Target: DUF3102 domain-containing protein from Psychrilyobacter

Target sequence: MDVFGELQKAVKKEIYVSNFDFGSCEIEKEDIEFIKNSEQKLRKRFMGISESLYDICITLHQISLKFKKSGDFMKWYQANGLTKDNISEFNKRFILFQEFSDKKDFIASLSNQSVRFLTHKDVTADAREKIIDGGIKKAETIKELLAPVRDQIAIEFEKKTKSYVNYKKLEKMKTRITKVEDGNELNSLKADIDALAIYLKDMKQAVKDKEKEWENKNNLKLVKG

Starting binder: GEEYLPGFLGKDRLAMGLEREGNILKLLVAYYPEGSKYPIFFNMSYDMDKKELKAKMSPKDSKKITPEKAEKVKEKTKEIVEEYLKQ

Structure prediction before any mutation:
Amino acid sequence: MDVFGELQKAVKKEIYVSNFDFGSCEIEKEDIEFIKNSEQKLRKRFMGISESLYDICITLHQISLKFKKSGDFMKWYQANGLTKDNISEFNKRFILFQEFSDKKDFIASLSNQSVRFLTHKDVTADAREKIIDGGIKKAETIKELLAPVRDQIAIEFEKKTKSYVNYKKLEKMKTRITKVEDGNELNSLKADIDALAIYLKDMKQAVKDKEKEWENKNNLKLVKG
Amino acid sequence: GEEYLPGFLGKDRLAMGLEREGNILKLLVAYYPEGSKYPIFFNMSYDMDKKELKAKMSPKDSKKITPEKAEKVKEKTKEIVEEYLKQ
């Protein structure tokens, strides 16, 4: 149960309406002052929660490094009332704290579910950066932004085996080289392969040139109307 | 608040997170070419007063897509956003 993350989420929602127009609702003047003072207190407490969560994550990480056997670390954290799931979630959040050291409040505000999606093994650092820089917090949104079409993964593997290069012919050529017994044939194969290596180098450069062409044309700044 | 909008450009999938900042909708758009495991990201903004969409891509993402296709993604995103705003 992610009580800590849910508590932070609830408090943030109330704080982020802190520029709330109290004149737009029926609230006694004395109650408005209480709410404003409470807003300031909540913001301070929320910042403290973020720092405490960071400290918990780094401290647990540091402690885990002192135990030579992982089983001993498990005995230690269980004796301190922590579960395997607690440790797993703290470790995942610690990864994000390290990667985004200038965004402690944001990382602390993420639900455990959002942290799980962002730290999944198939998620690239570039995707994490884009999502976090974009301020995306909702686990559902993060999931959809990161999720390839799963039903199409099998179809994509079939399409991705279609390539511009016939690797079956390349394997046959490799096999032919290993079995060749005619010196003239070996020399011809060597010459063809050396020529192909030159073409490969040229093709790699052509790809680089094309990528730079697209980068220059696609390097759009925000268009101001 | 933060909202999620799905979409398609032909068989290619679009996923976008959006958040309103005044009269500007800020979007992170993940474009998945058909069968692709990895998205191409756009940072877009829609001006609700001018009804104009602007887009920016990182150099890494710019290398993965033709300018013609990138423009089609921008056009489709605008269509999706404008339909969302009618609701």

All structures and binding effects here are computed predictions, not laboratory measurements.

## Round 1

The starting binder, the first incumbent, takes asparagine in place of Arg13, glutamate in place of Gly17 and leucine in place of Tyr32. Arg13 and Tyr32 hydrogen-bond to the target backbone from Glu144 to Ala147, and Gly17 grazes target Leu145. The binder ends up binding far worse in the prediction. No reliable placement emerges, possibly because those hydrogen bonds are lost.

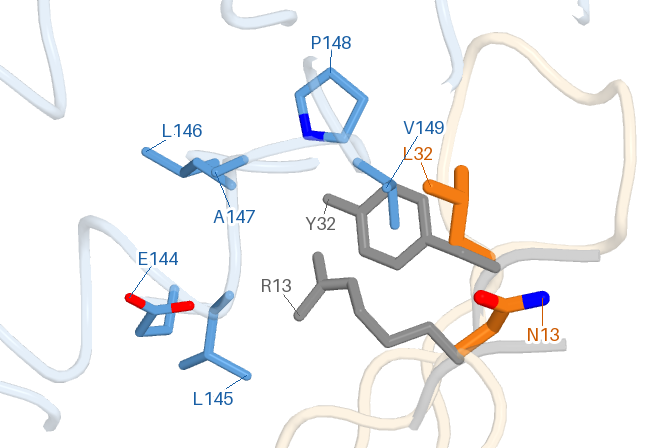
Leucine in place of Tyr32 and asparagine in place of Arg13 are overlaid on the incumbent's pose near target Glu144 to Val149 (old side chains gray, new orange, target blue). Throughout, dashed lines are the polar contacts of just the one model drawn; a bond that most other predictions lack is treated as absent in the text.

## Round 2

The edits are alanine in place of Glu2, which engages target Ile136 to Lys138 and Thr141, and leucine in place of Lys50, off the interface. Predicted binding holds, and the incumbent stays. Ala2 still contacts target Ile136 and Thr141, while binder Lys37 gains a salt bridge to target Asp122, perhaps offsetting the lost contacts.

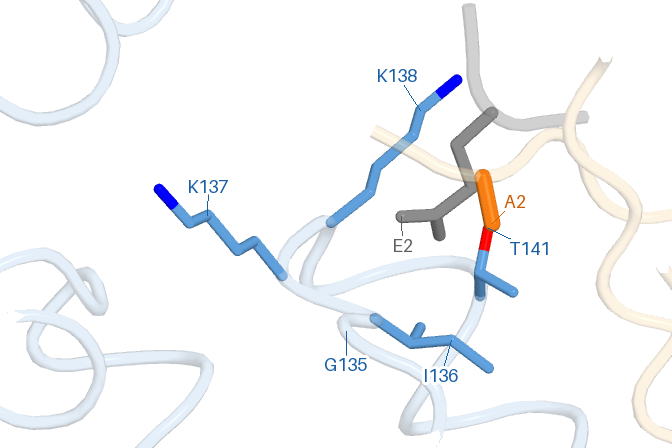
Alanine in place of Glu2 appears with target Ile136, Lys138 and Thr141.

## Round 3

The binder takes methionine in place of Ala15, which rests against target Leu145, and glutamine in place of Glu52, which skims target Gly225. These edits are expected to lower affinity sharply. The binder cannot be placed reliably; methionine may be too large for alanine's space.

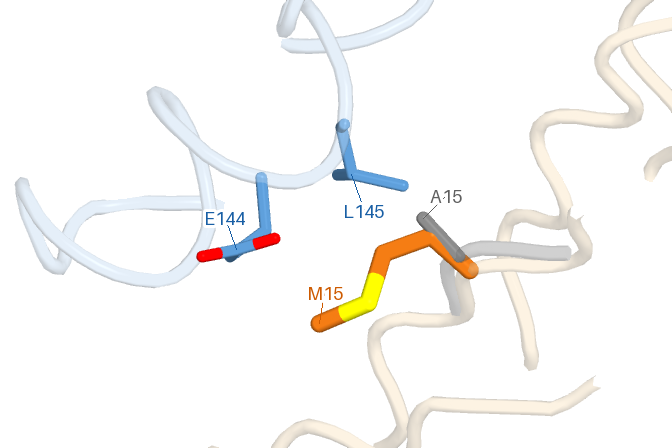
Methionine in place of Ala15 appears with target Glu144 and Leu145.

## Round 4

This round puts isoleucine in place of Arg13, alanine in place of Tyr38 and leucine in place of Ser58. Arg13 bonds to the target backbone, Tyr38 meets target Thr124 and Ser58 grazes target Lys130. With these installed, the binder is predicted to prove far inferior. Its placement is uncertain, plausibly because isoleucine cannot supply arginine's hydrogen bonds.

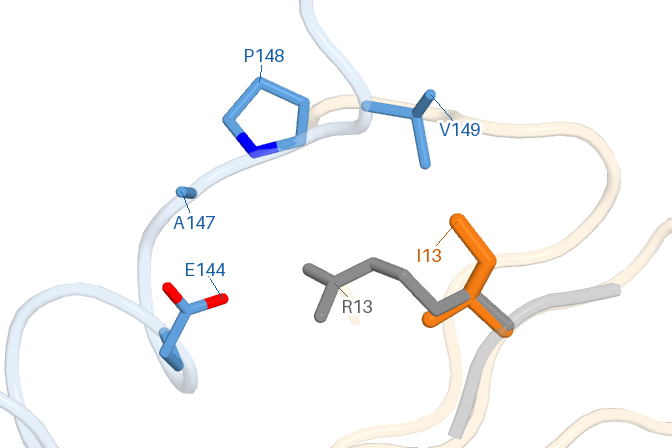
Isoleucine in place of Arg13 is overlaid on the incumbent's pose near target Glu144 and Ala147.

## Round 5

The edits are arginine in place of Leu28, glutamine in place of Lys50 and phenylalanine in place of Asp61. Leu28 lies against target Lys130 and Ile131, and Asp61 pairs with that lysine. The binder ends up with far worse predicted binding and no dependable pose. Adding positive charge near target Lys130 while removing its acidic partner is a likely cause.

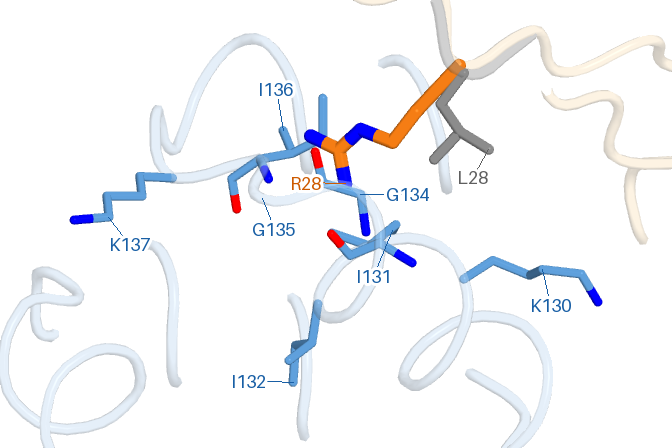
Arginine in place of Leu28 is overlaid on the incumbent's pose near target Lys130 and Ile131.

## Round 6

The binder takes glutamate in place of Ala30, which touches target Leu145, and asparagine in place of the noncontacting Lys50. Predicted binding worsens greatly. No clear pose emerges, probably because burying a carboxylate against leucine is costly.

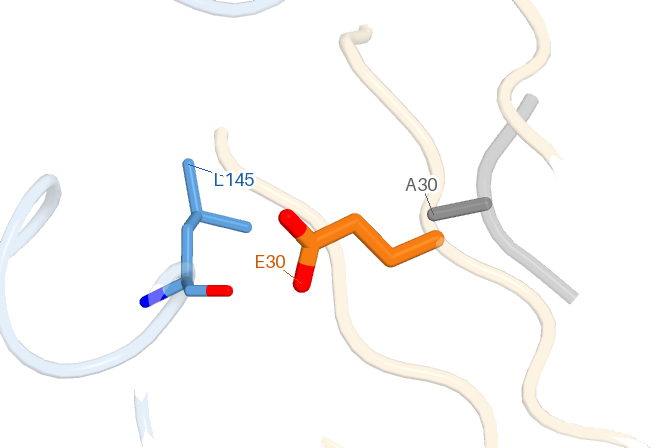
Glutamate in place of Ala30 appears with target Leu145.

## Round 7

This round puts threonine in place of Lys54, which contacts target Lys224 and Gly225, and glutamate in place of Lys63, which contacts target Glu211 and Glu215. The edits are expected to leave affinity intact and are not kept. The binder shifts, losing those contacts and its bonds to target Asn218, suggesting that they contribute little.

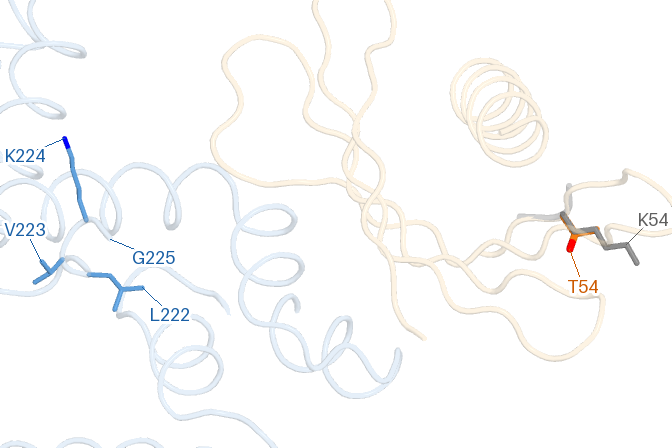
Threonine in place of Lys54 appears with target Leu222 to Gly225.

## Round 8

The edits are glutamine in place of Ala55, which lacks a steady partner, and histidine in place of Lys60, which brushes target Asp126. With both installed, the binder is predicted to prove equivalent, so the incumbent stays. His60 settles against target Asp126 in a shifted pose, perhaps balancing contacts lost by binder Ser62 and Lys63.

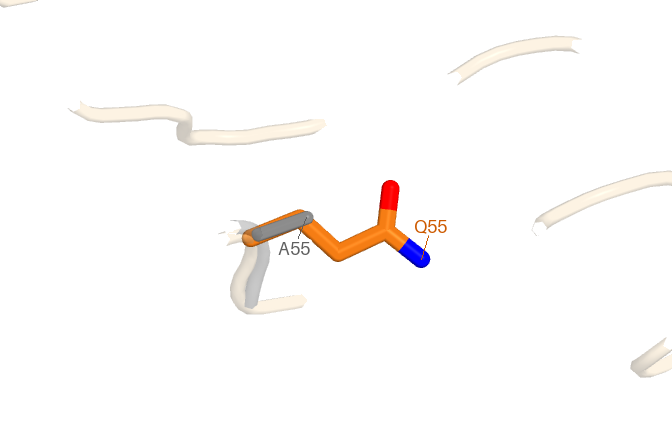
Glutamine in place of Ala55 appears with the incumbent overlaid on the new pose and no target residue nearby.

## Round 9

The binder takes methionine in place of Phe41, which sits against target Ala127 and Lys130, and serine in place of Pro59, which grazes target Glu215. It ends up binding far worse in the prediction, with no trustworthy placement. Losing either the aromatic surface or proline's rigidity could be responsible.

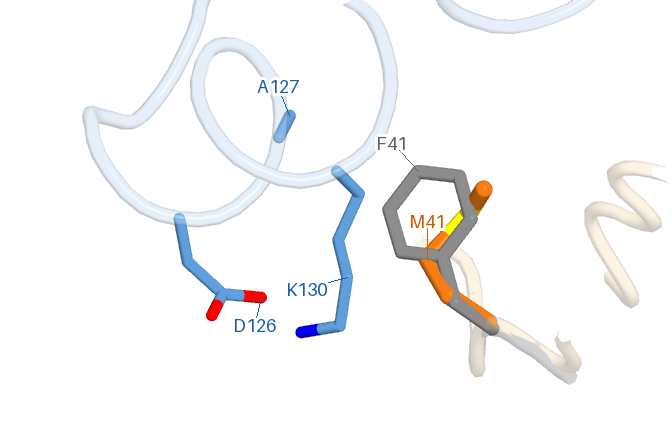
Methionine in place of Phe41 is overlaid on the incumbent's pose near target Ala127 and Lys130.

## Round 10

This round puts methionine in place of Leu28, histidine in place of Pro59 and valine in place of Thr66. The old residues meet target Lys130 and Ile131, Glu215 (lightly) and Trp214, respectively. Modelled binding worsens severely, leaving the pose unresolved. Leucine's branched shape may matter, though no edit is isolated.

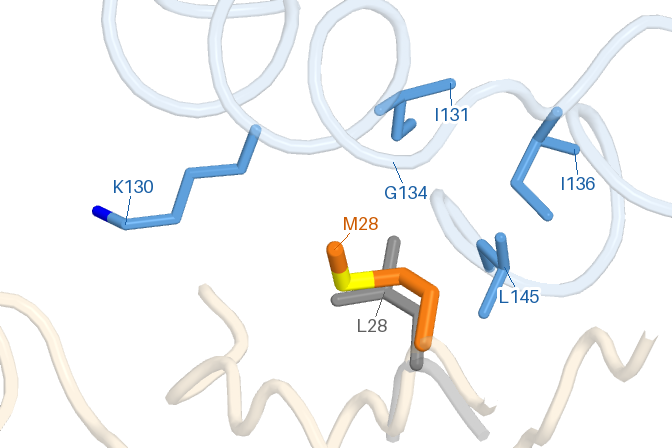
Methionine in place of Leu28 appears with target Lys130 and Ile131.

## Round 11

The edits are proline in place of Glu2, valine in place of Ala55 and lysine in place of Pro59. Only Glu2 has firm contacts, around target Lys138. The set is expected to lower affinity. The binder shifts and Pro2 disengages, perhaps because proline, unlike alanine, lacks a backbone hydrogen-bond donor.

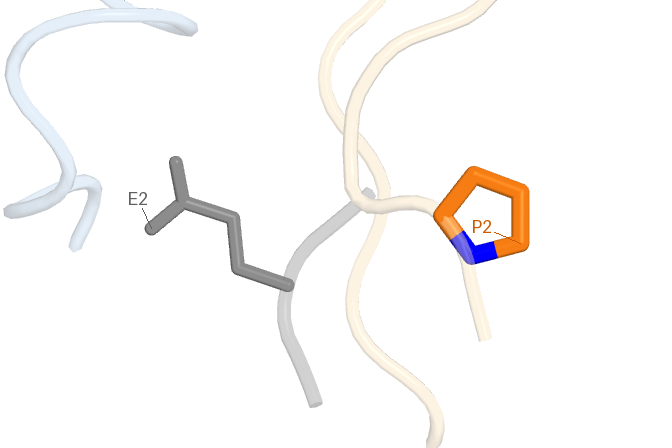
Proline in place of Glu2 appears with the incumbent overlaid on the new pose and no target residue nearby.

## Round 12

The binder takes aspartate in place of Ser36, isoleucine in place of the noncontacting Lys56 and arginine in place of Ile65. Ser36 skims target Pro148 and Glu156, and the Ile65 backbone bonds to target Asn218. With these installed, the binder is predicted to prove inferior. The pose shifts and none of the new residues holds a contact; Asp36 may be repelled by target Glu156.

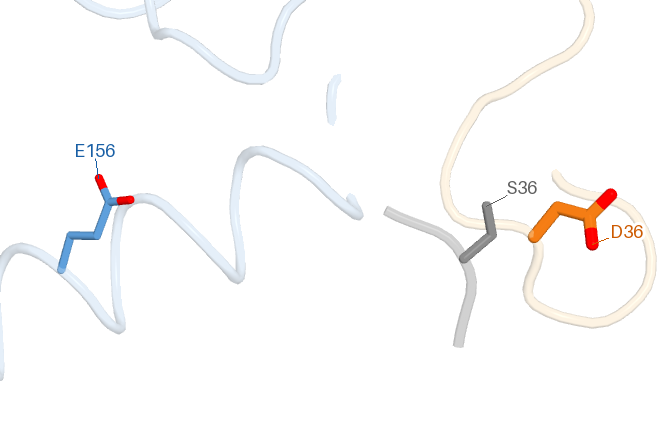
Aspartate in place of Ser36 appears with target Glu156.

## Round 13

This round puts alanine in place of Tyr32, glutamate in place of Phe41 and arginine in place of Lys63. Their target partners include Pro148, Ala127 and Glu211, respectively. The binder ends up with far worse computed binding and no credible pose. Losing both aromatic rings is a likelier cause than the charge-preserving arginine.

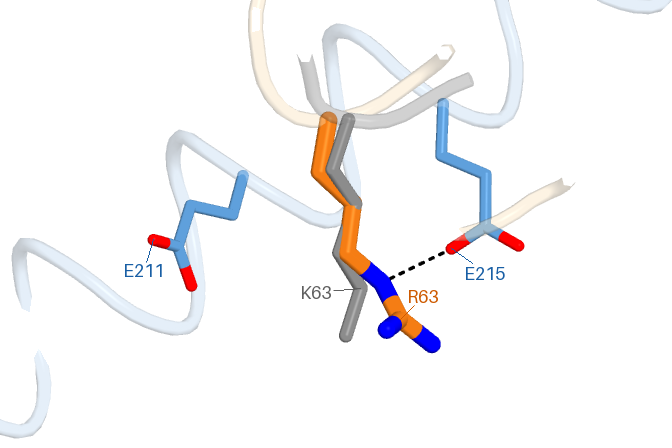
Arginine in place of Lys63 appears with target Glu211 and Glu215.

## Round 14

The edits are glutamine in place of Leu28, arginine in place of Ala30 and arginine in place of Lys56. The first two positions cover target Ile131 and Leu145. Predicted binding worsens drastically. Placement is unreliable, probably because polar side chains suit this hydrophobic patch poorly.

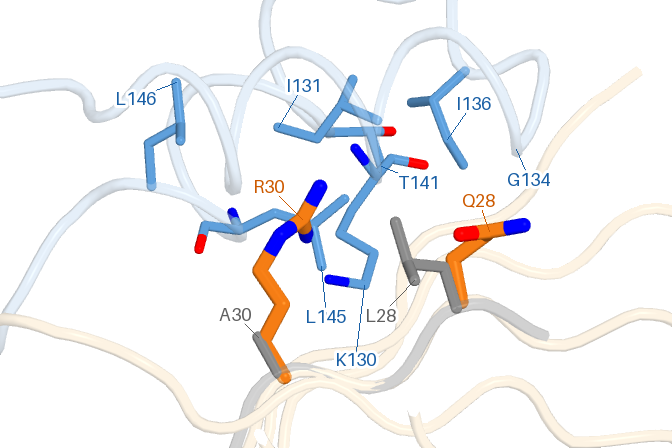
Glutamine in place of Leu28 and arginine in place of Ala30 are overlaid on the incumbent's pose near target Ile131 and Leu145.

## Round 15

The binder takes asparagine in place of Leu28, beside target Ile131, and proline in place of Ser62, which contacts target Glu215 and Asn218. The pair is expected to lower affinity steeply. No firm pose results; asparagine sacrifices nonpolar surface, and proline may distort its helix.

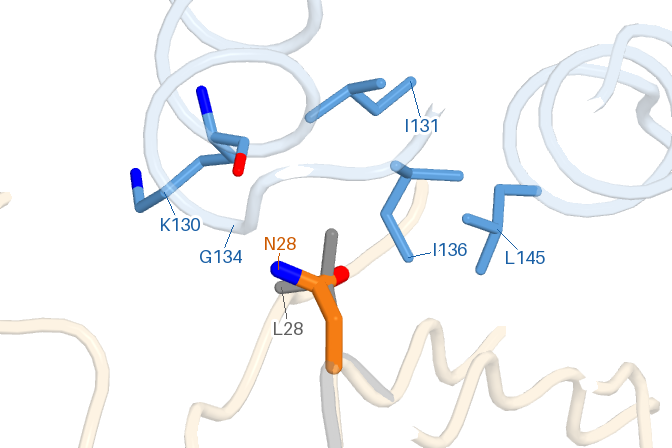
Asparagine in place of Leu28 is overlaid on the incumbent's pose near target Lys130 and Ile131.

## Round 16

This round puts glutamine in place of Glu2, on the target's Lys138 loop, and proline in place of Glu34, which forms a salt bridge with target Lys159. With both installed, the binder is predicted to prove inferior, and the starting design remains the incumbent. Gln2 still bonds to the loop but Pro34 has no partner, so the lost bridge may be the cost.

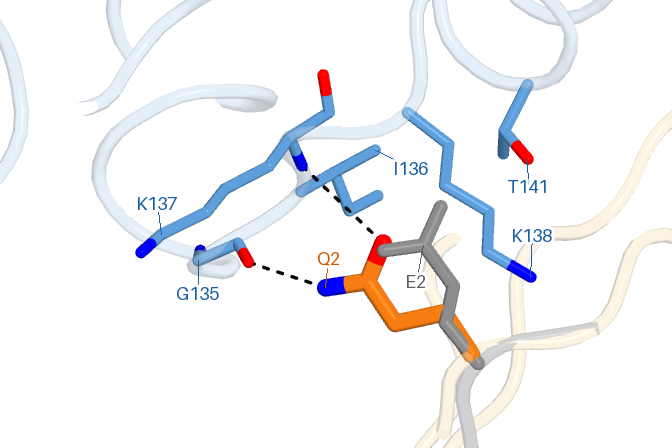
Glutamine in place of Glu2 appears with target Gly135 to Lys138.

## Round 17

The edits are valine in place of Tyr4, which lies against target Thr141 and Glu144, and valine in place of Pro6, which lacks a steady contact. The binder ends up binding better in the prediction and becomes the incumbent. Val4 keeps both partners, Val6 reaches target Glu144, and binder Lys37 pairs with target Asp122. Valine favors β-structure and may steady this first strand.

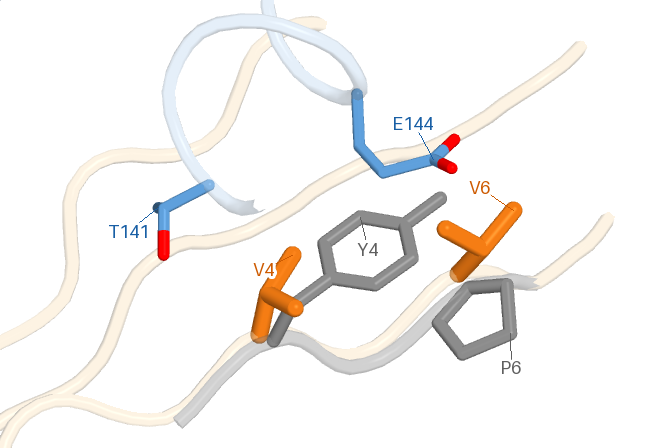
Valines in place of Tyr4 and Pro6 appear with target Thr141 and Glu144.

## Round 18

The new incumbent takes tyrosine in place of Phe8, valine in place of Glu19 and tryptophan in place of Phe41. Only Phe41 has steady contacts, with target Ala127 and Lys130. Predicted binding improves, and all three edits are kept. Trp41 additionally reaches target Ile131, Leu145 and Leu146, Val19 brushes target Gly134 to Ile136, and Tyr8 stays clear. The larger ring probably fills the hydrophobic patch better, though its effect is not isolated.

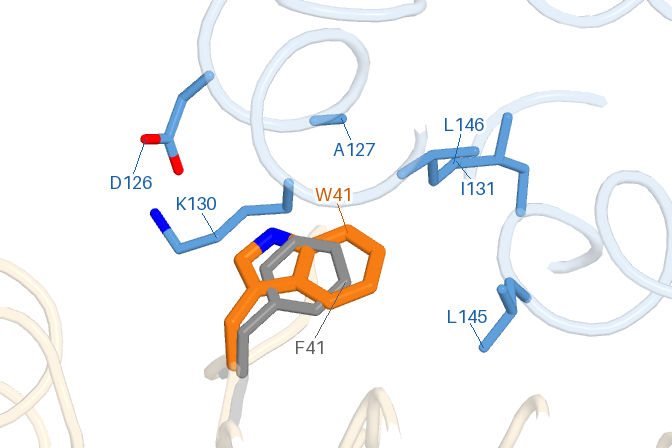
Tryptophan in place of Phe41 appears with target Ala127, Lys130, Ile131, Leu145 and Leu146.

## Best design

The best design carries Val4, Val6, Tyr8, Val19 and Trp41, and is predicted to bind far better than the starting binder.

Final binder: GEEVLVGYLGKDRLAMGLVREGNILKLLVAYYPEGSKYPIWFNMSYDMDKKELKAKMSPKDSKKITPEKAEKVKEKTKEIVEEYLKQ

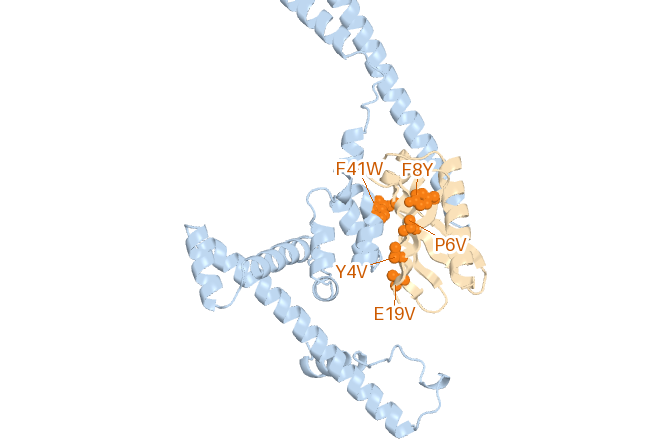
The final complex shows the target in pale blue, the binder in pale orange and the changed side chains as orange spheres.

## What the predictions favor

Because edits always come in groups, preferences at single positions are inferences. The predictions favor nonpolar strands over target Ala127, Ile131, Leu145 and Leu146: a large aromatic at binder position 41, leucine at 28 and small side chains at 15 and 30. Alongside these, they favor binder Arg13 and Tyr32 bonding to the target backbone, valines at 4 and 6, and an acid at 61 facing target Lys130.

Binder position 2 tolerates alanine, and positions 54, 60 and 63 also appear forgiving. The predictions disfavor polar or charged residues at binder positions 28, 30 and 41, methionine at 15, 28 or 41, and proline at 2, 34 or 62.